The binder, an antibody Fv, covers a surface made mostly of loops, along with parts of strands and a short helix, on a CDGSH-type zinc finger protein from Planctomycetia.

Target: MNSQVDLLQTQPQMNEVIIRTRENGPLVITGPVTIIDHQYSRFDLPPGKNIALCRCGASQNKPFCDGAHRQCGFIATELATGHNSPDASH

Starting binder: VH: EVQLVESGGGVVQPGGSLRLSCAASGFTVSSLNTHWVRQAPGKGLEWVSVIKGSSGSTYYADSVKGRFSISRDDSKNSLYLQMNSLRTEDTALYYCAKDEWLKVKGDDYYALAILVWGQGTTVTVSS VL: QSVLTQPPSASGTPGQRVTISCSGSSSKTGSIPMNWYQQLPGTAPKLLIYSNNYRRSGVPDRFSGSKSGTSASLAISGLQSEDEADYYCAARGPNGRIVFGGGTKLTVL

In silico complex, binder last:
């Protein structure tokens, strides 16, 4: 039995917005959002339910990911579980 | 059927003015960024100006800043370029162009690129 | 202000592989994604490659893009006579600004 089938059963609440980190990549927002600039004007959003935000700081289409993380050597591998913390071994 | 059709080109003397129009069909002109891009005879492409979709904010190449004004009219689904204080180096074929979000397969992001171009309208600035 | 430099011309014979380079003038262009446009004589430009190496739908797979550091390349394998055109690299700046390379005229001998 494939355990991946159960992922479809744990859908977020209708009003919940999920932000997922990509390994070495963008922050990905799932859910309906409006994104505004520092002068309160709206950005045009990419299509679809997932919106990728620049995490590496090198995008030329901020706040959105434009793929620059693949070329700038950006590293971000943190997990919320803390399983890879070297100090936790004490 | 996304299309862009430019008009309003012509011959004008240095210091003169001209207004270019671009009729959009198959999409709402304010839905994403639209641009003017020009090409002088025998030369390469030169970006001129953009108007942003939602915000309507405008940006210009340094070579035209203060002389050219991009605008749009949502009721006519049209983009415009008002060109003032024209110079001989403004002689070019002027394209209207539309950005599109292009999916990057295997990733969670979309790239922006100009995808749709008009056929262009010719502006000649000569004495 | 970034400048994209392309060779003014390139040539090849049918069946050969040709590459067209595009070099940025600033170290910051190393992370900026590159697009490539083809302009056939008397026509508007057509998008070939976006985000360095992704082909636009309908573009033959003999066209490919790559980028290493501040240098990008368009490669055309199996060169055909209809590939005779001008080719432009392009990079996006903030707020929807665009910089085009100077263009490369490809002649198919």
């Amino acid at each position: 039995m494939n355990s991946q089938v159960d992922l479809l059963q744990t859908q977020p609440q209708m009003n919940e917005v999920i932000i997922r980190t990509r390994e070495n990549g963008p922050l990905v927002i799932t859910g309906p959002v409006t994104i505004i600039d520092h002068q309160y004007s709206r950005f045009d959003l990419p299509p679809g339910k997932n919106i990728a935000l620049c995490r590496c700081g090198a995008s030329q289409n901020k706040p959105f990911c434009d793929g620059a993380h693949r070329q700038c050597g950006f590293i971000a591998t943190e997990l919320a579980t803390g399983h890879n913390s070297p100090d936790a071994s004490h | 059927e996304v299309q862009l059709v430019e008009s309003g080109g012509g011959v004008v003397q240095p210091g003169g003015s001209l207004r270019l129009s671009c009729a959009a069909s198959g999409f709402t002109v304010s839905s994403l960024n639209t641009h003017w891009v020009r090409q002088a005879p025998g030369k390469g492409l030169e970006w001129v100006s953009v108007i942003k979709g939602s915000s309507g904010s405008t940006y210009y190449a340094d070579s035209v800043k203060g002389r050219f004004s991009i605008s749009r009219d949502d009721s006519k689904n049209s983009l415009y370029l008002q060109m003032n204080s024209l110079r001989t180096e403004d002689t070019a074929l002027y394209y209207c162009a539309k950005d599109e979000w292009l999916k990057v397969k295997g990733d969670d992001y979309y790239a922006l690129a100009i995808l749709v171009w008009g056929q262009g309208t010719t502006v000649t600035v000569s004495s | 202000q970034s400048v994209l430099t392309q060779p003014p011309s390139a040539s090849g014979t049918p069946g050969q592989r040709v590459t067209i380079s595009c070099s940025g003038s600033s170290s910051k262009t190393g992370s900026i994604p590159m697009n490539w446009y083809q302009q056939l004589p008397g026509t508007a430009p057509k998008l070939l490659i976006y985000s360095n190496n992704y082909r636009r739908s309908g573009v033959p797979d003999r066209f490919s893009g790559s980028k290493s550091g501040t240098s990008a390349s368009l490669a055309i394998s199996g060169l055909q006579s209809e590939d005779e055109a001008d080719y432009y690299c392009a990079a996006r700046g903030p707020n929807g600004r665009i910089v085009f390379g100077g263009g490369t005229k490809l002649t198919v001998l």

Binder residues are marked HC (heavy chain) or LC (light chain) and numbered sequentially along each chain; unmarked residues are the target's. Every structure and every effect on binding here comes from computation, not experiment.

## Trial 1: HC 108 and LC 31

What happens to affinity with glutamate in place of HC Asp108 and alanine in place of LC Ser31?

Prediction: It rises, and this becomes the current lead.

In CDR-H3, HC Glu108 keeps the salt bridges to Arg20 and Arg22, packing against Arg22 instead of Val28. Its extra reach may suit the arginines. In CDR-L1, LC Ala31 keeps Cys72 but leaves Gln71. Either mutation could be responsible.

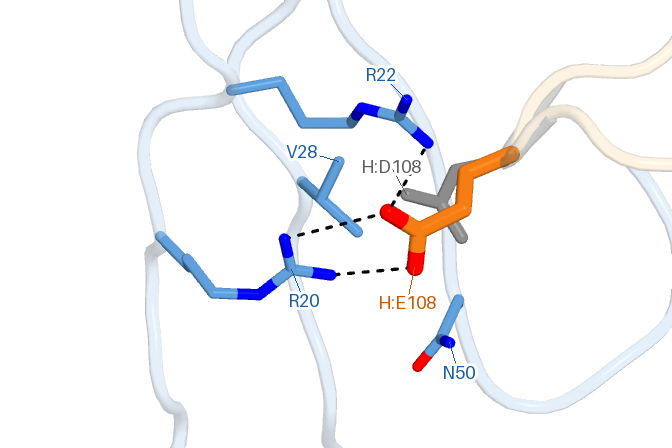
Glutamate (orange) in place of HC Asp108 (gray), with target Arg20, Arg22 and Val28 (blue). In every panel, a dashed line is a polar contact in that particular model; the text goes by what most predictions agree on, which may be fewer bonds.

## Trial 2: HC 110 and LC 32

Would tryptophan in place of HC Tyr110, with leucine in place of LC Ile32, help or hurt?

Prediction: Hurt, badly.

HC Tyr110 rests on Pro46 and Pro47, and LC Ile32 on Gln60. The variant cannot be placed reliably on the target, leaving the cause unclear.

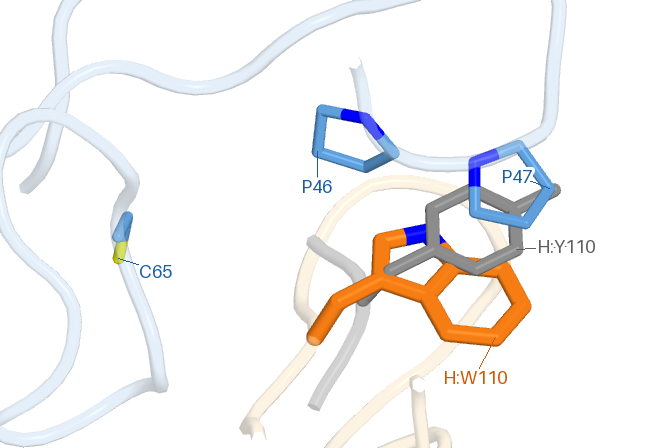
Tryptophan in place of HC Tyr110, with Pro46 and Pro47.

## Trial 3: LC 32 and 93

Would leucine in place of LC Ile32 and isoleucine in place of LC Gly93 bind better or worse than the current lead?

Prediction: Far worse.

LC Leu32 still meets Gln60, while LC Ile93 in CDR-L3 loses glycine's faint touch there. Neighbors shift: LC Ala31 leaves Cys72, and LC Pro33 trades Asp66 for Gln60. Two large losses now share LC Leu32, making it a suspect.

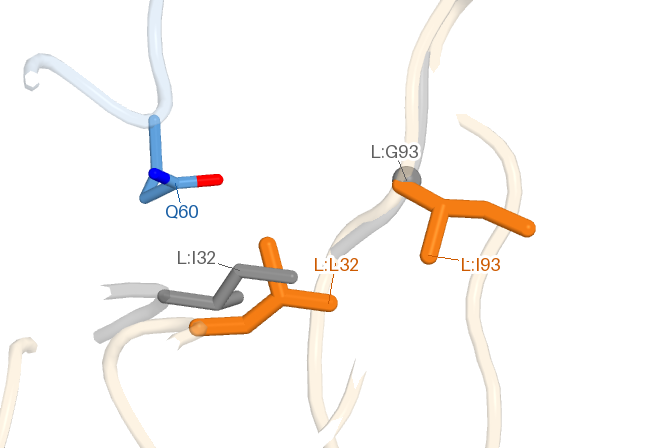
Leucine and isoleucine in place of LC Ile32 and LC Gly93, with Gln60, the old binder overlaid on the new pose.

## Trial 4: HC 107 and LC 54

Do glutamine in place of HC Asp107 and asparagine in place of LC Tyr54 raise binding?

Prediction: They do, and both carry forward.

HC Asp107, salt-bridged to Arg22 and Arg70 at the start, only grazes them in the current lead. The longer, neutral glutamine packs against Arg70, while LC Asn54 in CDR-L2 drops tyrosine's marginal contact there. HC Tyr109 also gains Arg70, and LC Ala31 gains Ala68. Closer packing along this helix may explain the gain.

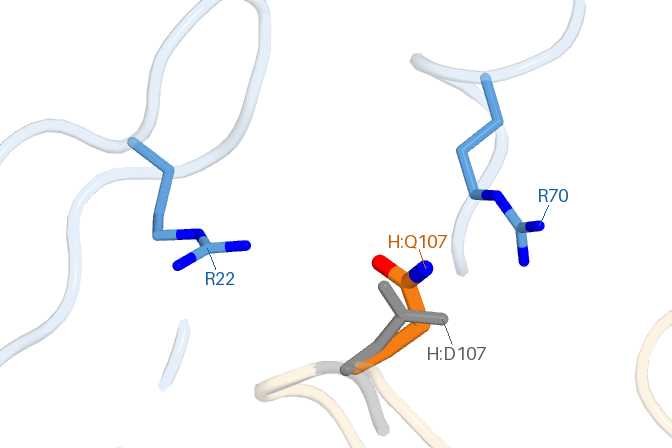
Glutamine in place of HC Asp107, with Arg22 and Arg70.

## Trial 5: HC 32 and LC 51

What follows for target engagement from methionine in place of HC Leu32 and alanine in place of LC Ser51?

Prediction: Probably weaker engagement.

HC Leu32 in CDR-H1 lies against Asp44, and LC Ser51 brushes Asp66. Neither replacement holds a steady contact. Flexible methionine may settle less readily than branched leucine.

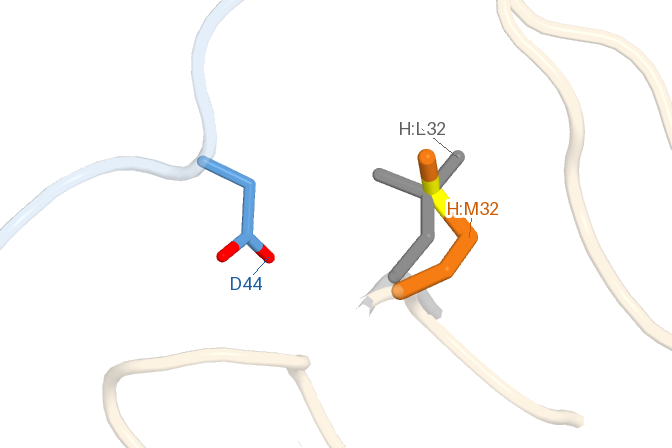
Methionine in place of HC Leu32, with Asp44.

## Trial 6: HC 101 and 110

How does affinity respond to isoleucine in place of HC Trp101 and threonine in place of HC Tyr110?

Prediction: It falls sharply.

HC Trp101 hydrogen-bonds to the Leu45 backbone and packs against Leu45, Pro46, Pro47 and Phe64; HC Tyr110 shares the prolines. Without these rings, no dependable pose emerges. Prolines stack well on aromatic faces, which neither replacement offers.

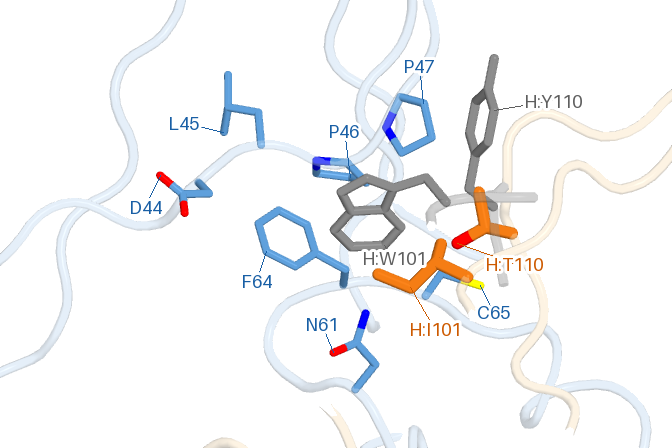
Isoleucine and threonine in place of HC Trp101 and HC Tyr110, with Leu45, Pro46, Pro47 and Phe64.

## Trial 7: HC 53 and 101

Would serine in place of HC Gly53 and phenylalanine in place of HC Trp101 help or hurt?

Prediction: Hurt, considerably.

Lacking tryptophan's ring NH and breadth, HC Phe101 keeps the prolines but loses Leu45 and Phe64. In CDR-H2, HC Ser53 replaces glycine's backbone hydrogen bond to Asp44 with its own, and HC Leu32 loses Asp44. Either site could contribute.

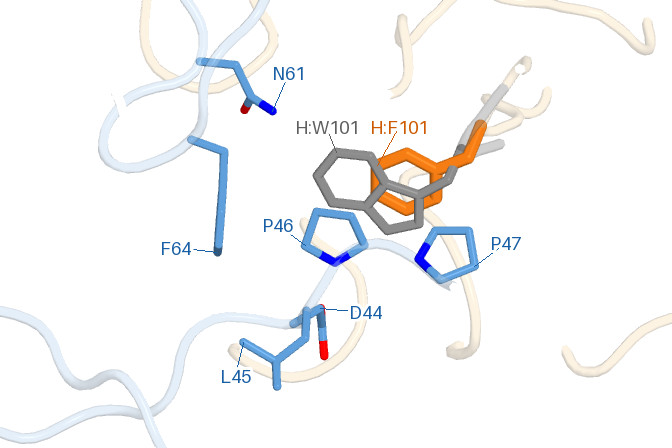
Phenylalanine in place of HC Trp101, with Leu45, Pro46, Pro47 and Phe64.

## Trial 8: HC 54 and LC 92

Is binding better or worse with threonine in place of HC Ser54 and serine in place of LC Arg92?

Prediction: About the same, so the current lead stays.

HC Thr54 keeps the backbone hydrogen bond to Asp44 and adds another, without evident benefit. LC 92 only skims Gln60 either way.

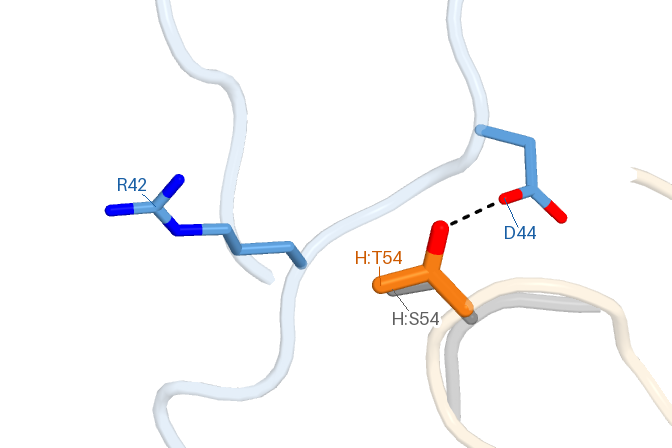
Threonine in place of HC Ser54, with Arg42 and Asp44.

## Trial 9: HC 107 and LC 30

Do glutamate in place of HC Gln107 and alanine in place of LC Gly30 raise binding?

Prediction: They don't; binding is flat, and neither is kept.

HC Glu107 forms a salt bridge with Arg70, but HC Tyr109 loses its hydrogen bond and packing there, perhaps cancelling the benefit. LC 30 still hardly reaches Gln71.

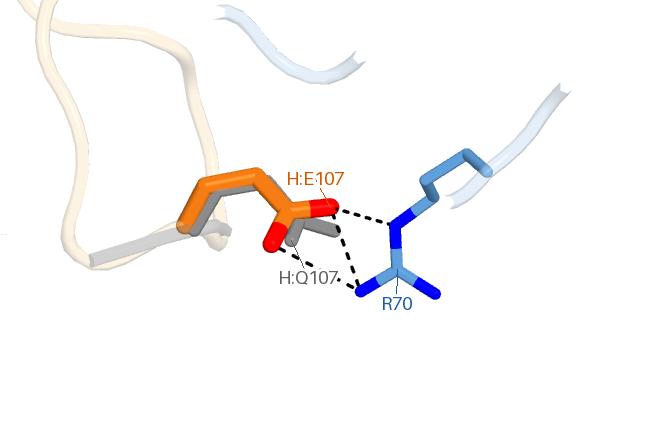
Glutamate in place of HC Gln107, with Arg70.

## Trial 10: HC 109 and LC 31

What do arginine in place of HC Tyr109 and tyrosine in place of LC Ala31 mean for engagement?

Prediction: It probably weakens.

HC Tyr109 spans Cys65, Asp66, Gly67, His69 and Arg70, hydrogen-bonding to the last. Arginine retains only Cys65 and Asp66, suggesting that a flat ring fits better. LC Tyr31 keeps Cys72 and swaps Ala68 for Gln71.

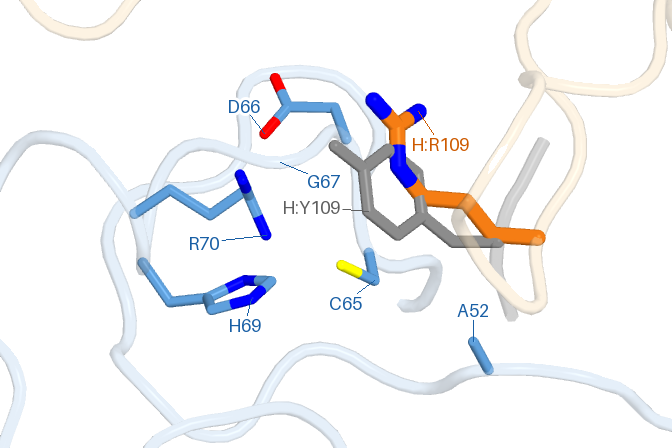
Arginine in place of HC Tyr109, with Cys65, Asp66 and Arg70.

## Trial 11: HC 53 and 109

What happens to affinity with serine in place of HC Gly53 and valine in place of HC Tyr109?

Prediction: It drops steeply.

The model finds no convincing arrangement. Valine is probably too short to span Cys65 to Arg70, though serine may also disturb the loop beside Asp44.

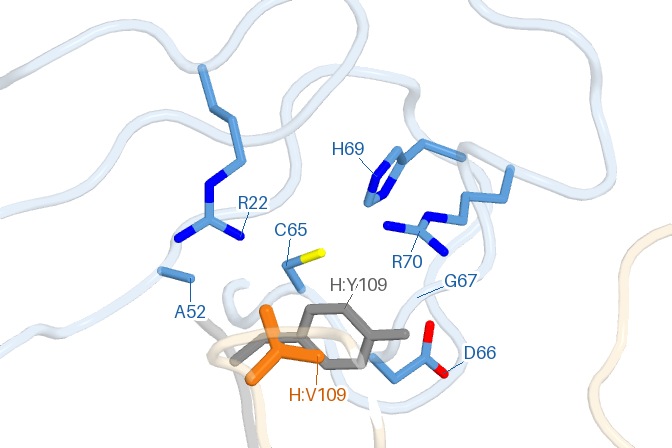
Valine in place of HC Tyr109, with Cys65, Asp66 and Gly67.

## Trial 12: HC 109 and LC 31

Would glycine in place of HC Tyr109 and glutamate in place of LC Ala31 help or hurt?

Prediction: Hurt, severely.

The pose is again uncertain. Glycine removes the ring and may loosen CDR-H3, while glutamate puts a charge where alanine meets uncharged Ala68 and Cys72.

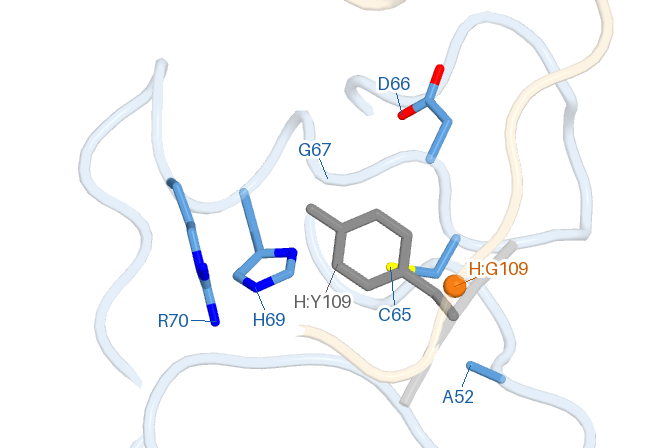
Glycine in place of HC Tyr109, with Cys65, Asp66 and Arg70.

## Trial 13: HC 53 and 109

Would phenylalanine in place of HC Gly53 and valine in place of HC Tyr109 bind better or worse?

Prediction: Much worse.

No trustworthy pose appears. Phenylalanine could crowd the backbone's approach to Asp44, but HC Val109, shared with trial 11, might alone account for both losses.

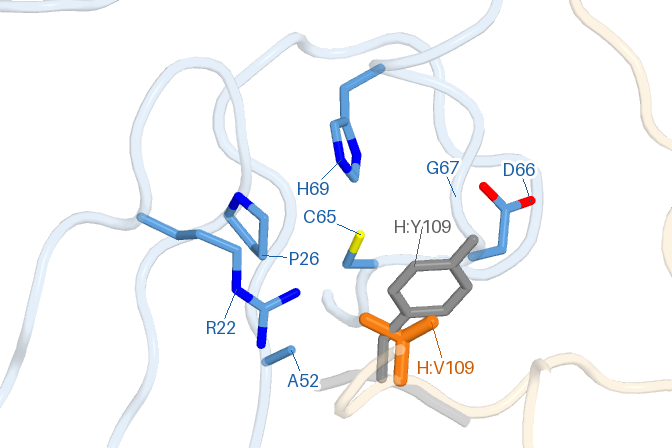
Valine in place of HC Tyr109, with Cys65, Gly67 and His69.

## Trial 14: HC 110 and LC 30

Do tryptophan in place of HC Tyr110 and lysine in place of LC Gly30 raise binding?

Prediction: They do, giving a new current lead.

HC Trp110 covers Pro46 and Pro47 as tyrosine does, with a broader ring, and LC Lys30 stays marginal at Gln71. The unchanged partners don't reveal which mutation helps. Tryptophan evidently fits here, deepening suspicion of LC Leu32 in trial 2.

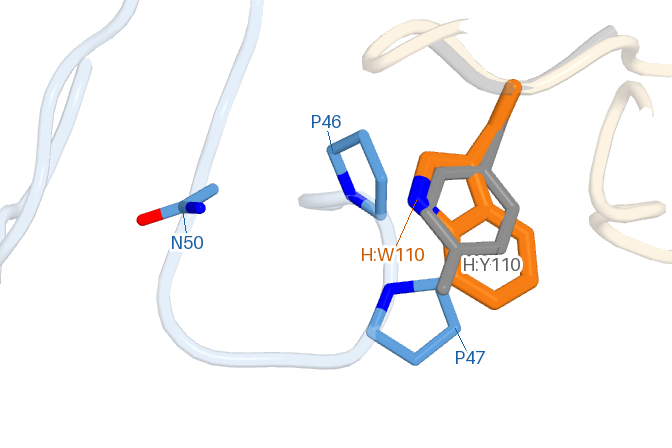
Tryptophan in place of HC Tyr110, with Pro46, Pro47 and Asn50.

## Trial 15: HC 101 and 109

How does engagement change with tyrosine in place of HC Trp101 and glutamine in place of HC Tyr109?

Prediction: It is probably far weaker.

HC Tyr101 loses Phe64 and moves its hydrogen bond from the backbone of Leu45 to that of Asp44. HC Gln109 holds only Cys65. HC Glu108 loses its Arg20 salt bridge and HC Gln107 its Arg70 packing; new hydrogen bonds elsewhere in CDR-H3 apparently cannot compensate.

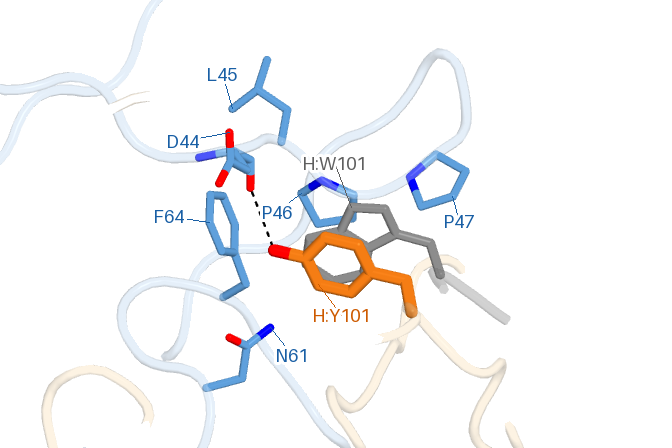
Tyrosine in place of HC Trp101, with Asp44, Leu45 and Phe64.

## Trial 16: HC 105 and 107

What happens to affinity with proline in place of HC Lys105 and glutamate in place of HC Gln107?

Prediction: It holds steady, and neither is kept.

HC 105 has no lasting contact either way. As in trial 9, HC Glu107 gains a salt bridge to Arg70 while HC Tyr109 lets go of it, suggesting competition. HC Trp110 adds a hydrogen bond to the Pro47 backbone.

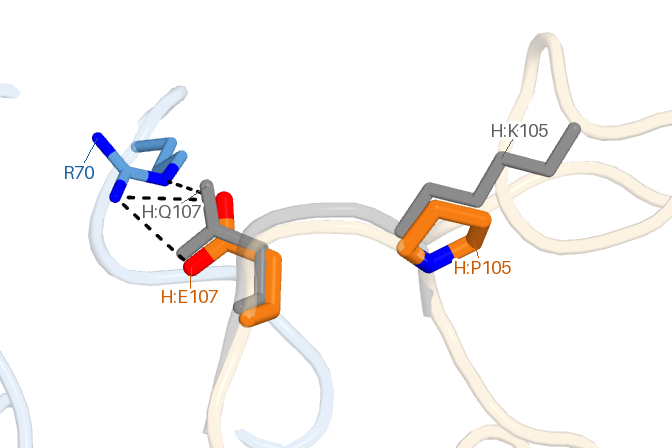
Proline and glutamate in place of HC Lys105 and HC Gln107, with Arg70.

## What this target wants

The best design, from trial 14, is predicted to bind far better than the start. It carries HC Gln107, HC Glu108, HC Trp110, LC Lys30, LC Ala31 and LC Asn54.

Final binder: VH: EVQLVESGGGVVQPGGSLRLSCAASGFTVSSLNTHWVRQAPGKGLEWVSVIKGSSGSTYYADSVKGRFSISRDDSKNSLYLQMNSLRTEDTALYYCAKDEWLKVKGQEYWALAILVWGQGTTVTVSS VL: QSVLTQPPSASGTPGQRVTISCSGSSSKTKAIPMNWYQQLPGTAPKLLIYSNNNRRSGVPDRFSGSKSGTSASLAISGLQSEDEADYYCAARGPNGRIVFGGGTKLTVL

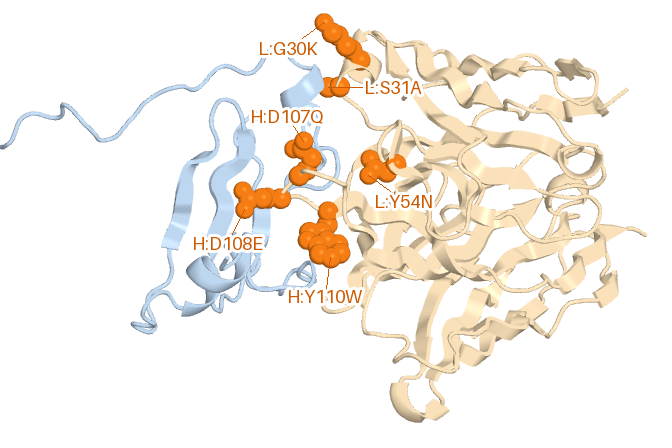
The final complex, with the target pale blue, the binder pale orange and mutated side chains as orange spheres.

Because the mutations come in pairs, individual preferences are inferences. The predictions favor three aromatics in CDR-H3: HC Trp101 against Leu45, the prolines and Phe64; HC Tyr109 along Cys65 to Arg70; and tryptophan or tyrosine at HC 110 on the prolines. They also favor an acid at HC 108 for Arg20 and Arg22, and glutamine or glutamate at HC 107 for Arg70.

Around Asp44, they favor HC Leu32, HC Gly53 and a small hydroxyl-bearing residue at HC 54. In CDR-L1, they favor small LC Ala31 by Cys72 and LC Ile32 on Gln60. They argue against smaller side chains at HC 101, non-aromatic ones at HC 109, leucine at LC 32, and counting on an added salt bridge that displaces a neighbor's contacts.